Student: The target is a LytTR family DNA-binding domain-containing protein from Prevotellaceae, possibly just one domain of it: MKQDELLDFGEDSRQSPYVARDGFFVKTDEKWEKVRYDEILWVRAFENGSVMFLTDERSLMVNHRLWRIEEMLQEHKNFVRINRSEIVNLDAVDGFEGNCYYIGKNPLYATGDYRQRMEGVFVKAKQQ

The starting design is a 63-residue minibinder: NEEAERQFRAGRRYLRRLLRKRRAGEEFTPEEQQLIHPIIDYLARIYERRGLPFPEEFRRLAQ

Predicted starting complex, target first:
Amino acid sequence: MKQDELLDFGEDSRQSPYVARDGFFVKTDEKWEKVRYDEILWVRAFENGSVMFLTDERSLMVNHRLWRIEEMLQEHKNFVRINRSEIVNLDAVDGFEGNCYYIGKNPLYATGDYRQRMEGVFVKAKQQ
Amino acid sequence: NEEAERQFRAGRRYLRRLLRKRRAGEEFTPEEQQLIHPIIDYLARIYERRGLPFPEEFRRLAQ
């Protein structure tokens, strides 16, 4: 065994990775870029990665499959996977009808086994 | 790596399909319109890193 590889036995000096409170890092082609939870409007699967749609008309194609993005968002209950290809930020939804949820002009459909995750999810004003 | 190369090829394939669609006079769906810019941006970063000129035909999809 090489001695160099064993010289750093100070395990107390190694730190767990820092977990930012306001976001996480995603891999684009060349670098890791931070995305903040409050700037994510919705996420769509694309081939072997995902496209993140962000505030201010920004978007970012990332090298993480949708299930990995879902895993990174799991502690934030405002993110819900609504179908095989999309995760929505409930805070970004500004209207809905039936299984269709709108983020701005974008209709997003809760389908299949995911549909029940959205049933009754929003507080609604009382009707007569 | 192999995953990144597959994604690169997938992005190029997608934009080439959109070029054929435009040449045929067809309109893009809302989903296709949403994907043009993020895919172009992603591919442009790769072409730049590899020292290759970005295909002008792809850039025109955003116009």

How does it sit on the target?

Tutor: Two helices lie against the target's strands and loops. On the binder's first helix, Gln7, Ala10 and Tyr14 meet the target's Phe46 to Asn48 stretch. On its second, Leu35, Pro38, Ile39 and Tyr42 cover a hydrophobic patch including target Phe46, Val51 and Met61. To either side, binder Glu31 and Arg49 form salt bridges with target Arg44 and Asp29, respectively. All structures and effects on binding here are computed, not measured.

Student: With alanine in place of Glu3 and methionine in place of Gln7, does the binder hold more tightly?

Tutor: Yes, it is predicted to, and this becomes the current lead. Gln7 hydrogen-bonds to the backbone of target Phe46 and Asn48 and rests on Met61. Methionine gives up those bonds but fits against all three and target Gly49. Ala3 adds a backbone hydrogen bond to target Asn48. A flexible, nonpolar chain may suit this spot, though either swap could be responsible.

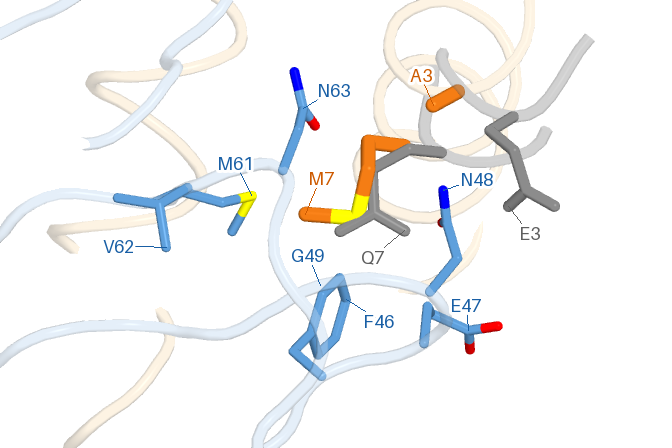
Methionine in place of Gln7 and alanine in place of Glu3 near target Phe46, Asn48 and Met61, with old side chains gray, new ones orange and target residues blue. The close-ups each come from a single predicted structure, whose polar contacts are dashed; the discussion ignores those that don't recur across predictions.

Student: Do valine in place of Ile39 and lysine in place of Arg45 leave binding intact?

Tutor: Yes, predicted binding is essentially untouched, so the current lead stays. The shorter valine keeps target Phe46 but loses Met61, and lysine drops the salt bridge to target Glu33. Neither lost contact seems essential.

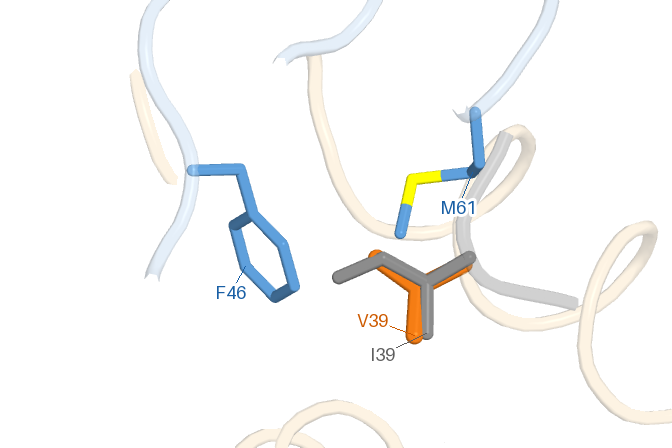
Valine in place of Ile39, beside target Phe46 and Met61.

Student: Frankly, are alanine in place of Gly11 and arginine in place of Asp41 bad news?

Tutor: No, good news: predicted binding rises, and both swaps are kept. Asp41 only grazes target Ser59, whereas the longer arginine hydrogen-bonds to it. Position 11 just brushes target Phe46 either way, though alanine may steady the helix better than glycine. The two contributions cannot be separated.

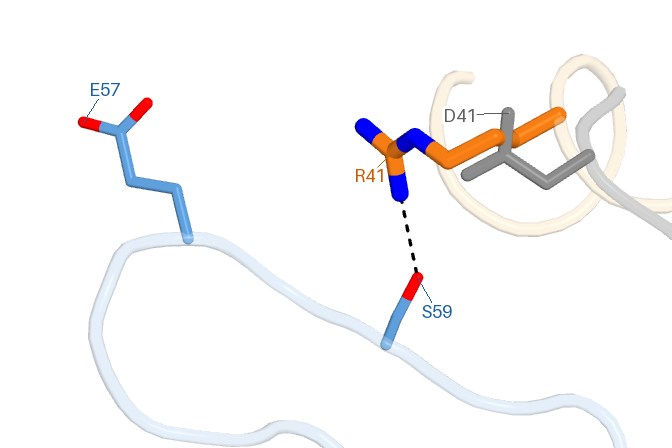
Arginine in place of Asp41, near target Glu57 and Ser59.

Student: How does a variant with phenylalanine in place of Tyr14 and lysine in place of Arg49 compare?

Tutor: It is modelled to bind much like the current lead, which stands. Either ring at 14 lies against target Phe46, so the hydroxyl looks dispensable. Lys49 loses the salt bridge to target Asp29, but binder Arg45 gains one to target Glu30, perhaps compensating.

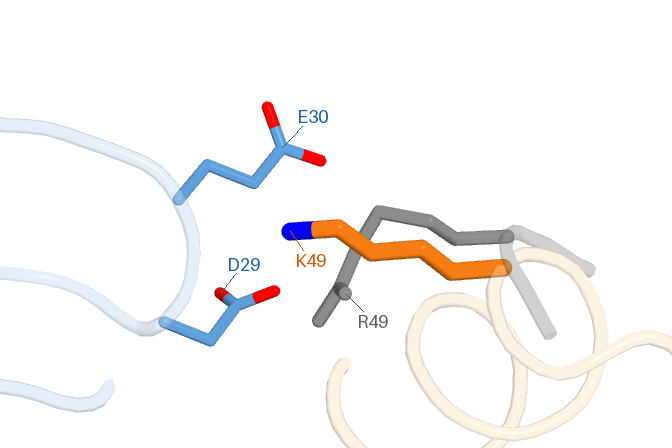
Lysine in place of Arg49, near target Asp29 and Glu30.

Student: Do valine in place of Met7 and leucine in place of Glu31 give the target a stronger partner?

Tutor: No, a far weaker one by prediction, so neither is kept. Valine touches target Met61 and Asn63 but loses Phe46, Asn48 and Gly49, and binder Ala3 loses its hydrogen bond. Leu31 still leans on target Arg44 but cannot complement its positive charge. Either change could be costly.

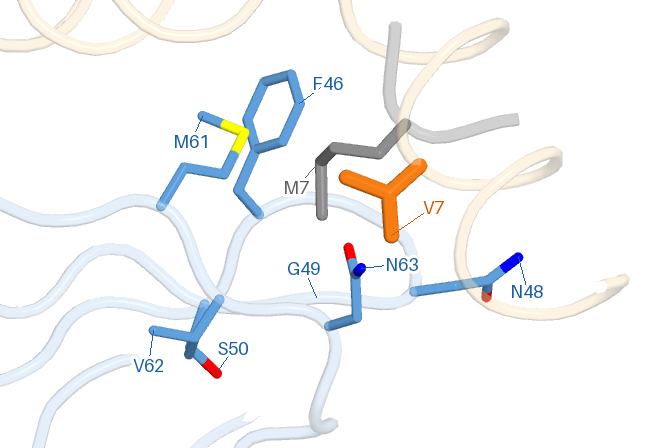
Valine in place of Met7, near target Phe46, Asn48, Met61 and Asn63.

Student: What is the outcome of valine in place of Ile40, alanine in place of Ile46 and methionine in place of Leu52?

Tutor: Improved predicted binding, and all three join the current lead. Positions 40 and 52 have no lasting contact with the target. Alanine withdraws most of the hydrophobic bulk from target Asp29, and binder Arg50 gains a salt bridge there. That carboxylate plausibly prefers a charged neighbor, although this step does not isolate the cause.

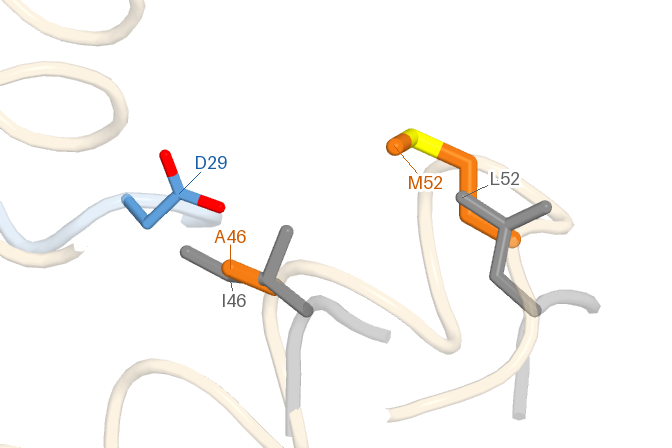
Alanine in place of Ile46 and methionine in place of Leu52, with target Asp29.

Student: Does binding tighten with histidine in place of Ala10 and serine in place of Arg50?

Tutor: No, it is predicted to be about as tight, and the current lead stays. Histidine rests on target Glu47 as alanine does. Serine gives up the bridge to target Asp29, while binder Tyr42 gains a hydrogen bond to it, so that bridge appears replaceable.

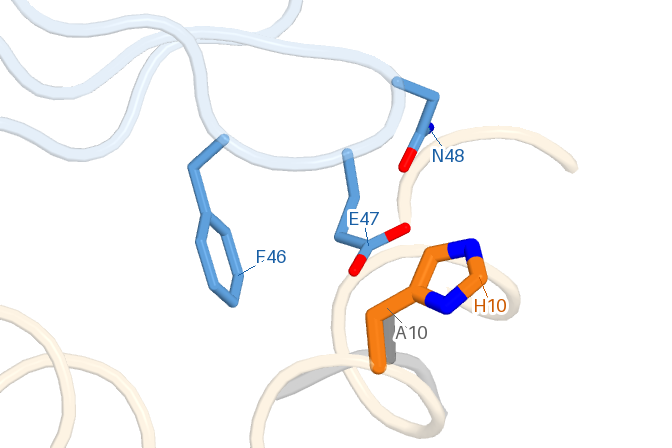
Histidine in place of Ala10, beside target Phe46, Glu47 and Asn48.

Student: Is binding left intact by lysine in place of Glu31, arginine in place of Gln34 and glutamine in place of Ile39?

Tutor: No, predicted binding is badly impaired, and the swaps are dropped. Lys31 turns a salt bridge with target Arg44 into a meeting of positive charges, a likely penalty. Arg34 makes fuller contact with target Trp42 and Asn106 but adds more positive charge. Gln39 still meets target Phe46 and Met61, though its polar amide probably suits them poorly.

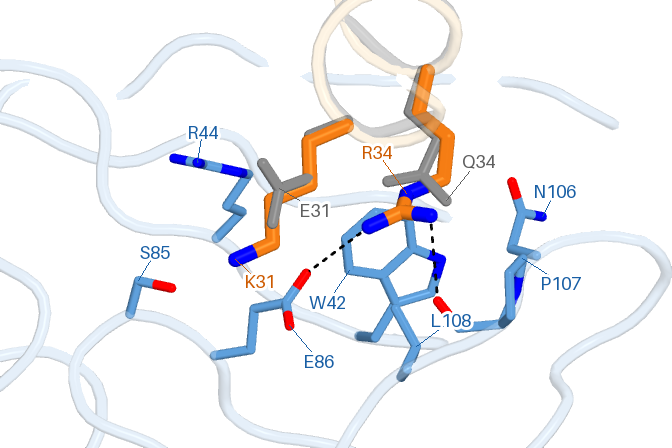
Arginine in place of Gln34 and lysine in place of Glu31, near target Trp42, Arg44 and Asn106.

Student: Is there any harm in glutamate in place of Ala44, arginine in place of Glu48 and leucine in place of Met52?

Tutor: No, the prediction is neutral, and the current lead stands. None of these binder positions steadily touches the target, before or after. The result also suggests that Met52 contributes little to the earlier gain.

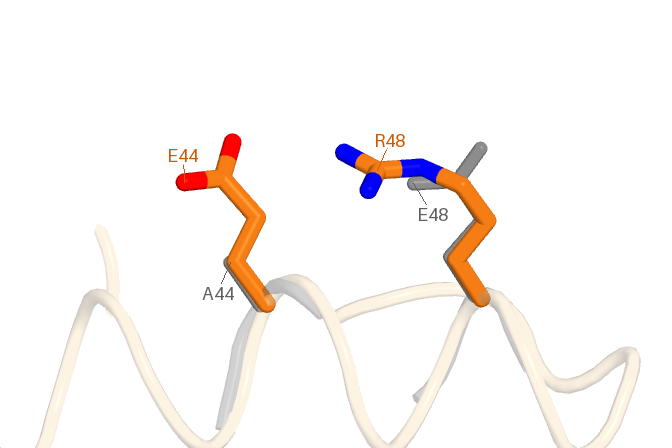
Glutamate in place of Ala44 and arginine in place of Glu48, with no target residue close enough to draw.

Student: Describe binding with glutamine in place of Leu35 and methionine in place of Tyr42.

Tutor: It is predicted to be far weaker than the current lead's, so neither is kept. Leu35 nestles against target Arg44 and Val51, while glutamine offers only a hydrogen bond to that arginine. Met42 keeps tyrosine's partners, target Asp29 and Met61, but binder Arg50 loses its bridge. New hydrogen bonds apparently cannot repay the lost nonpolar contact, the lost ring, or both.

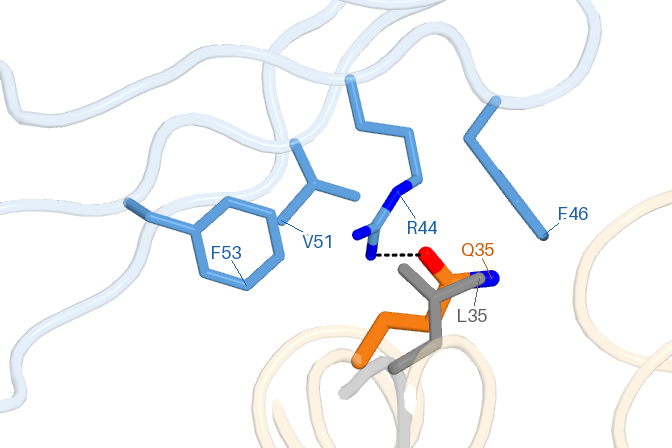
Glutamine in place of Leu35, among target Arg44, Phe46, Val51 and Phe53.

Student: Could you tell me whether lysine in place of Arg6 and valine in place of Leu35 make a stronger partner?

Tutor: An equivalent one is expected, so the current lead remains. Lysine keeps the contact with target Asn48 and avoids arginine's closeness to the like-charged target Arg65. Valine only skims leucine's partners but stays nonpolar. Target Arg44 trades its salt bridge for hydrogen bonds with binder Glu31 and Gln34, which may even things out.

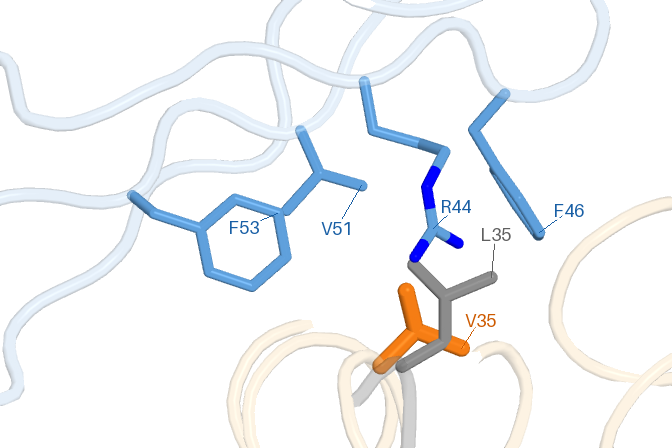
Valine in place of Leu35, near target Arg44, Val51 and Phe53.

Student: Characterize the effect of glutamate in place of Ala3 and serine in place of Ala10.

Tutor: Essentially unchanged predicted binding, and neither is adopted. Glu3 keeps the backbone hydrogen bond to target Asn48 and adds another, while serine sits on target Glu47 like alanine. Since restoring glutamate seems harmless, Met7 is the likelier source of the first step's gain.

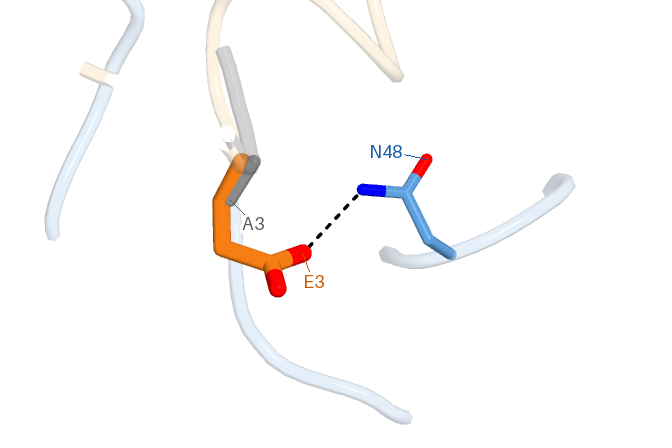
Glutamate in place of Ala3, beside target Asn48.

Student: Is the grip tighter with asparagine in place of both Gln34 and Arg49?

Tutor: No, it is computed to be about as tight, so the current lead holds. Asn34 settles against target Trp42 and Phe53 and hydrogen-bonds to Asn106, all of which glutamine merely brushes. Asn49 exchanges salt bridges with target Asp29 and Glu30 for a hydrogen bond to the former. Gains and losses may cancel.

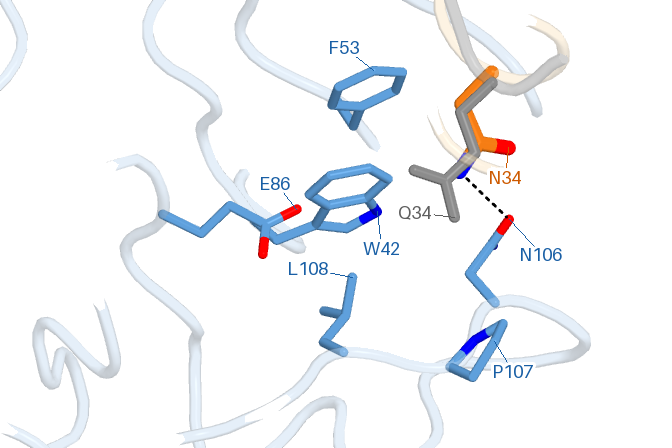
Asparagine in place of Gln34, near target Trp42, Phe53 and Asn106.

Student: Does binding stay intact with arginine in place of Ile39 and methionine in place of Ala46?

Tutor: No, it is predicted to fall sharply, and both are discarded. The binder cannot be placed reliably, so there are no new contacts to explain this. Possibly a charge is unwelcome where isoleucine covers target Phe46 and Met61, or methionine crowds target Asp29.

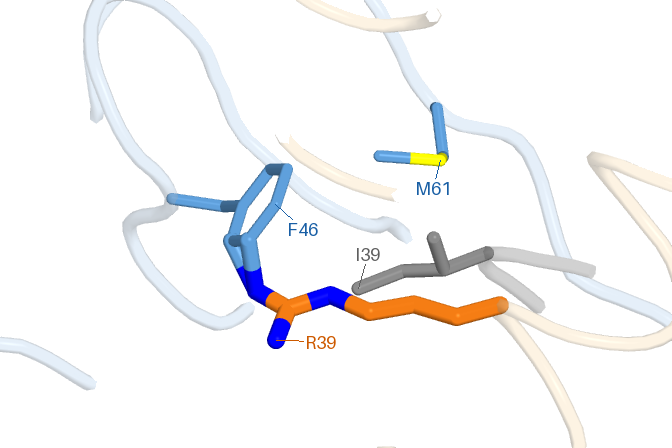
Arginine in place of Ile39, with target Phe46 and Met61.

Student: Are valine in place of Ile36 and leucine in place of Phe58 bad news for binding?

Tutor: No, neutral news in the prediction, and the current lead stays. Position 36, on the second helix, and 58, on the third, have no stable target contact in either form. A new bridge from binder Arg13 to target Glu47 brings no evident benefit.

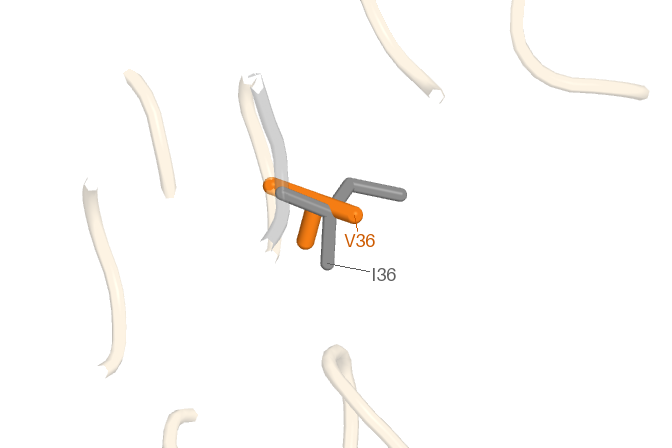
Valine in place of Ile36, with no target residue near enough to show.

Student: How does the design bind with isoleucine in place of Gln34 and tryptophan in place of Leu35?

Tutor: More weakly than the current lead, by prediction, so neither carries forward. Isoleucine sits more firmly on target Trp42 and Phe53, and tryptophan adds target Ala45 and Phe46 to leucine's contacts. Yet binder Ile39 loses target Met61. The large ring may disturb the neighboring fit, so more contact need not help.

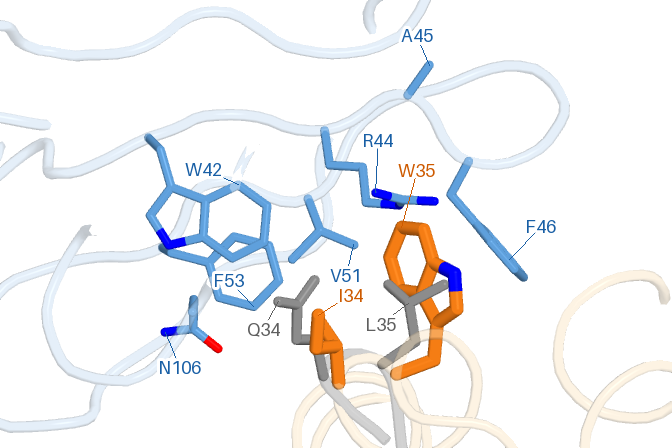
Tryptophan in place of Leu35 and isoleucine in place of Gln34, near target Trp42, Arg44, Phe46 and Phe53.

Student: Would serine in place of Met7 and isoleucine in place of Leu35 give the target a stronger partner?

Tutor: No, a comparable one as modelled, and the current lead stands. Serine loses methionine's contacts, and binder Ala3 and Arg6 let go of target Asn48. Isoleucine keeps leucine's partners and adds target Phe46, perhaps compensating. Met7 is thus not indispensable, which casts more suspicion on Leu31 in the step that pairs it with Val7.

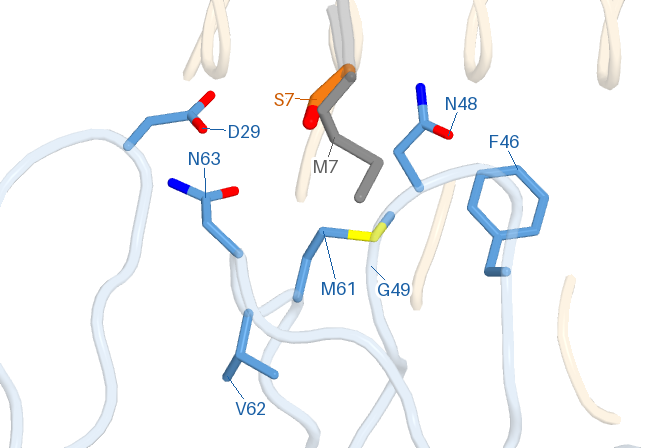
Serine in place of Met7, with target Asp29, Phe46, Asn48, Met61 and Asn63.

Student: What is the outcome of arginine in place of Ala11, aspartate in place of Glu31 and methionine in place of Arg49?

Tutor: Greatly impaired predicted binding, so none is kept. Arg11 reaches target Phe46, Met61 and Glu47, but binder Ala3 and Arg6 lose target Asn48. Asp31 retains the bridge to target Arg44 yet lies near the negative target Glu86. Met49 forfeits the bridges to target Asp29 and Glu30. Any of these could contribute.

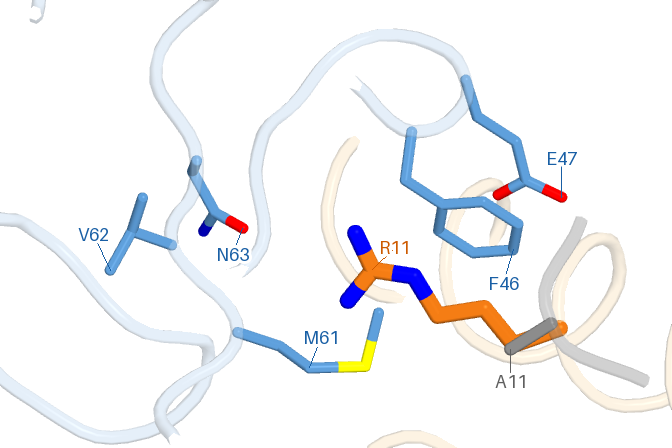
Arginine in place of Ala11, near target Phe46, Glu47 and Met61.

Student: Which design comes out best overall?

Tutor: The one carrying Ala3, Met7, Ala11, Val40, Arg41, Ala46 and Met52. Its interface is confidently modelled, and it is predicted to bind far better than the start: NEAAERMFRAARRYLRRLLRKRRAGEEFTPEEQQLIHPIVRYLARAYERRGMPFPEEFRRLAQ

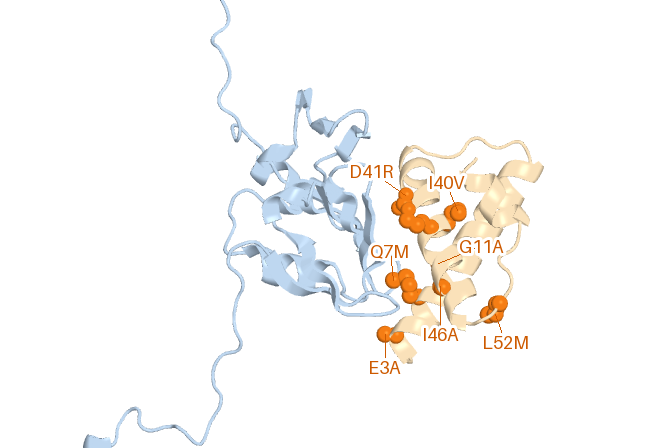
The final complex, with the target pale blue, the binder pale orange and side chains that differ from the start as orange spheres.

Student: So what does this target want from a binder?

Tutor: The swaps come in groups, so individual roles are inferred. The predictions favor a nonpolar center over target Phe46, Val51 and Met61, with medium-sized aliphatic side chains at binder positions 35 and 39, alongside Pro38 and Tyr42. On the first helix they favor a small residue at 11 and accept either aromatic ring tried at 14. Methionine suits position 7, though serine is tolerated together with Ile35.

Around that center, they favor polar partners: binder Glu31 facing target Arg44, binder Arg41 reaching target Ser59, and a small binder residue at 46 with arginines at 49 and 50 by the target's acidic loop, though either arginine can be replaced. The features to avoid are those seen in variants predicted to bind more weakly: polar or charged side chains at 35 or 39, tryptophan at 35, arginine at 11, and the loss of Glu31 or Tyr42.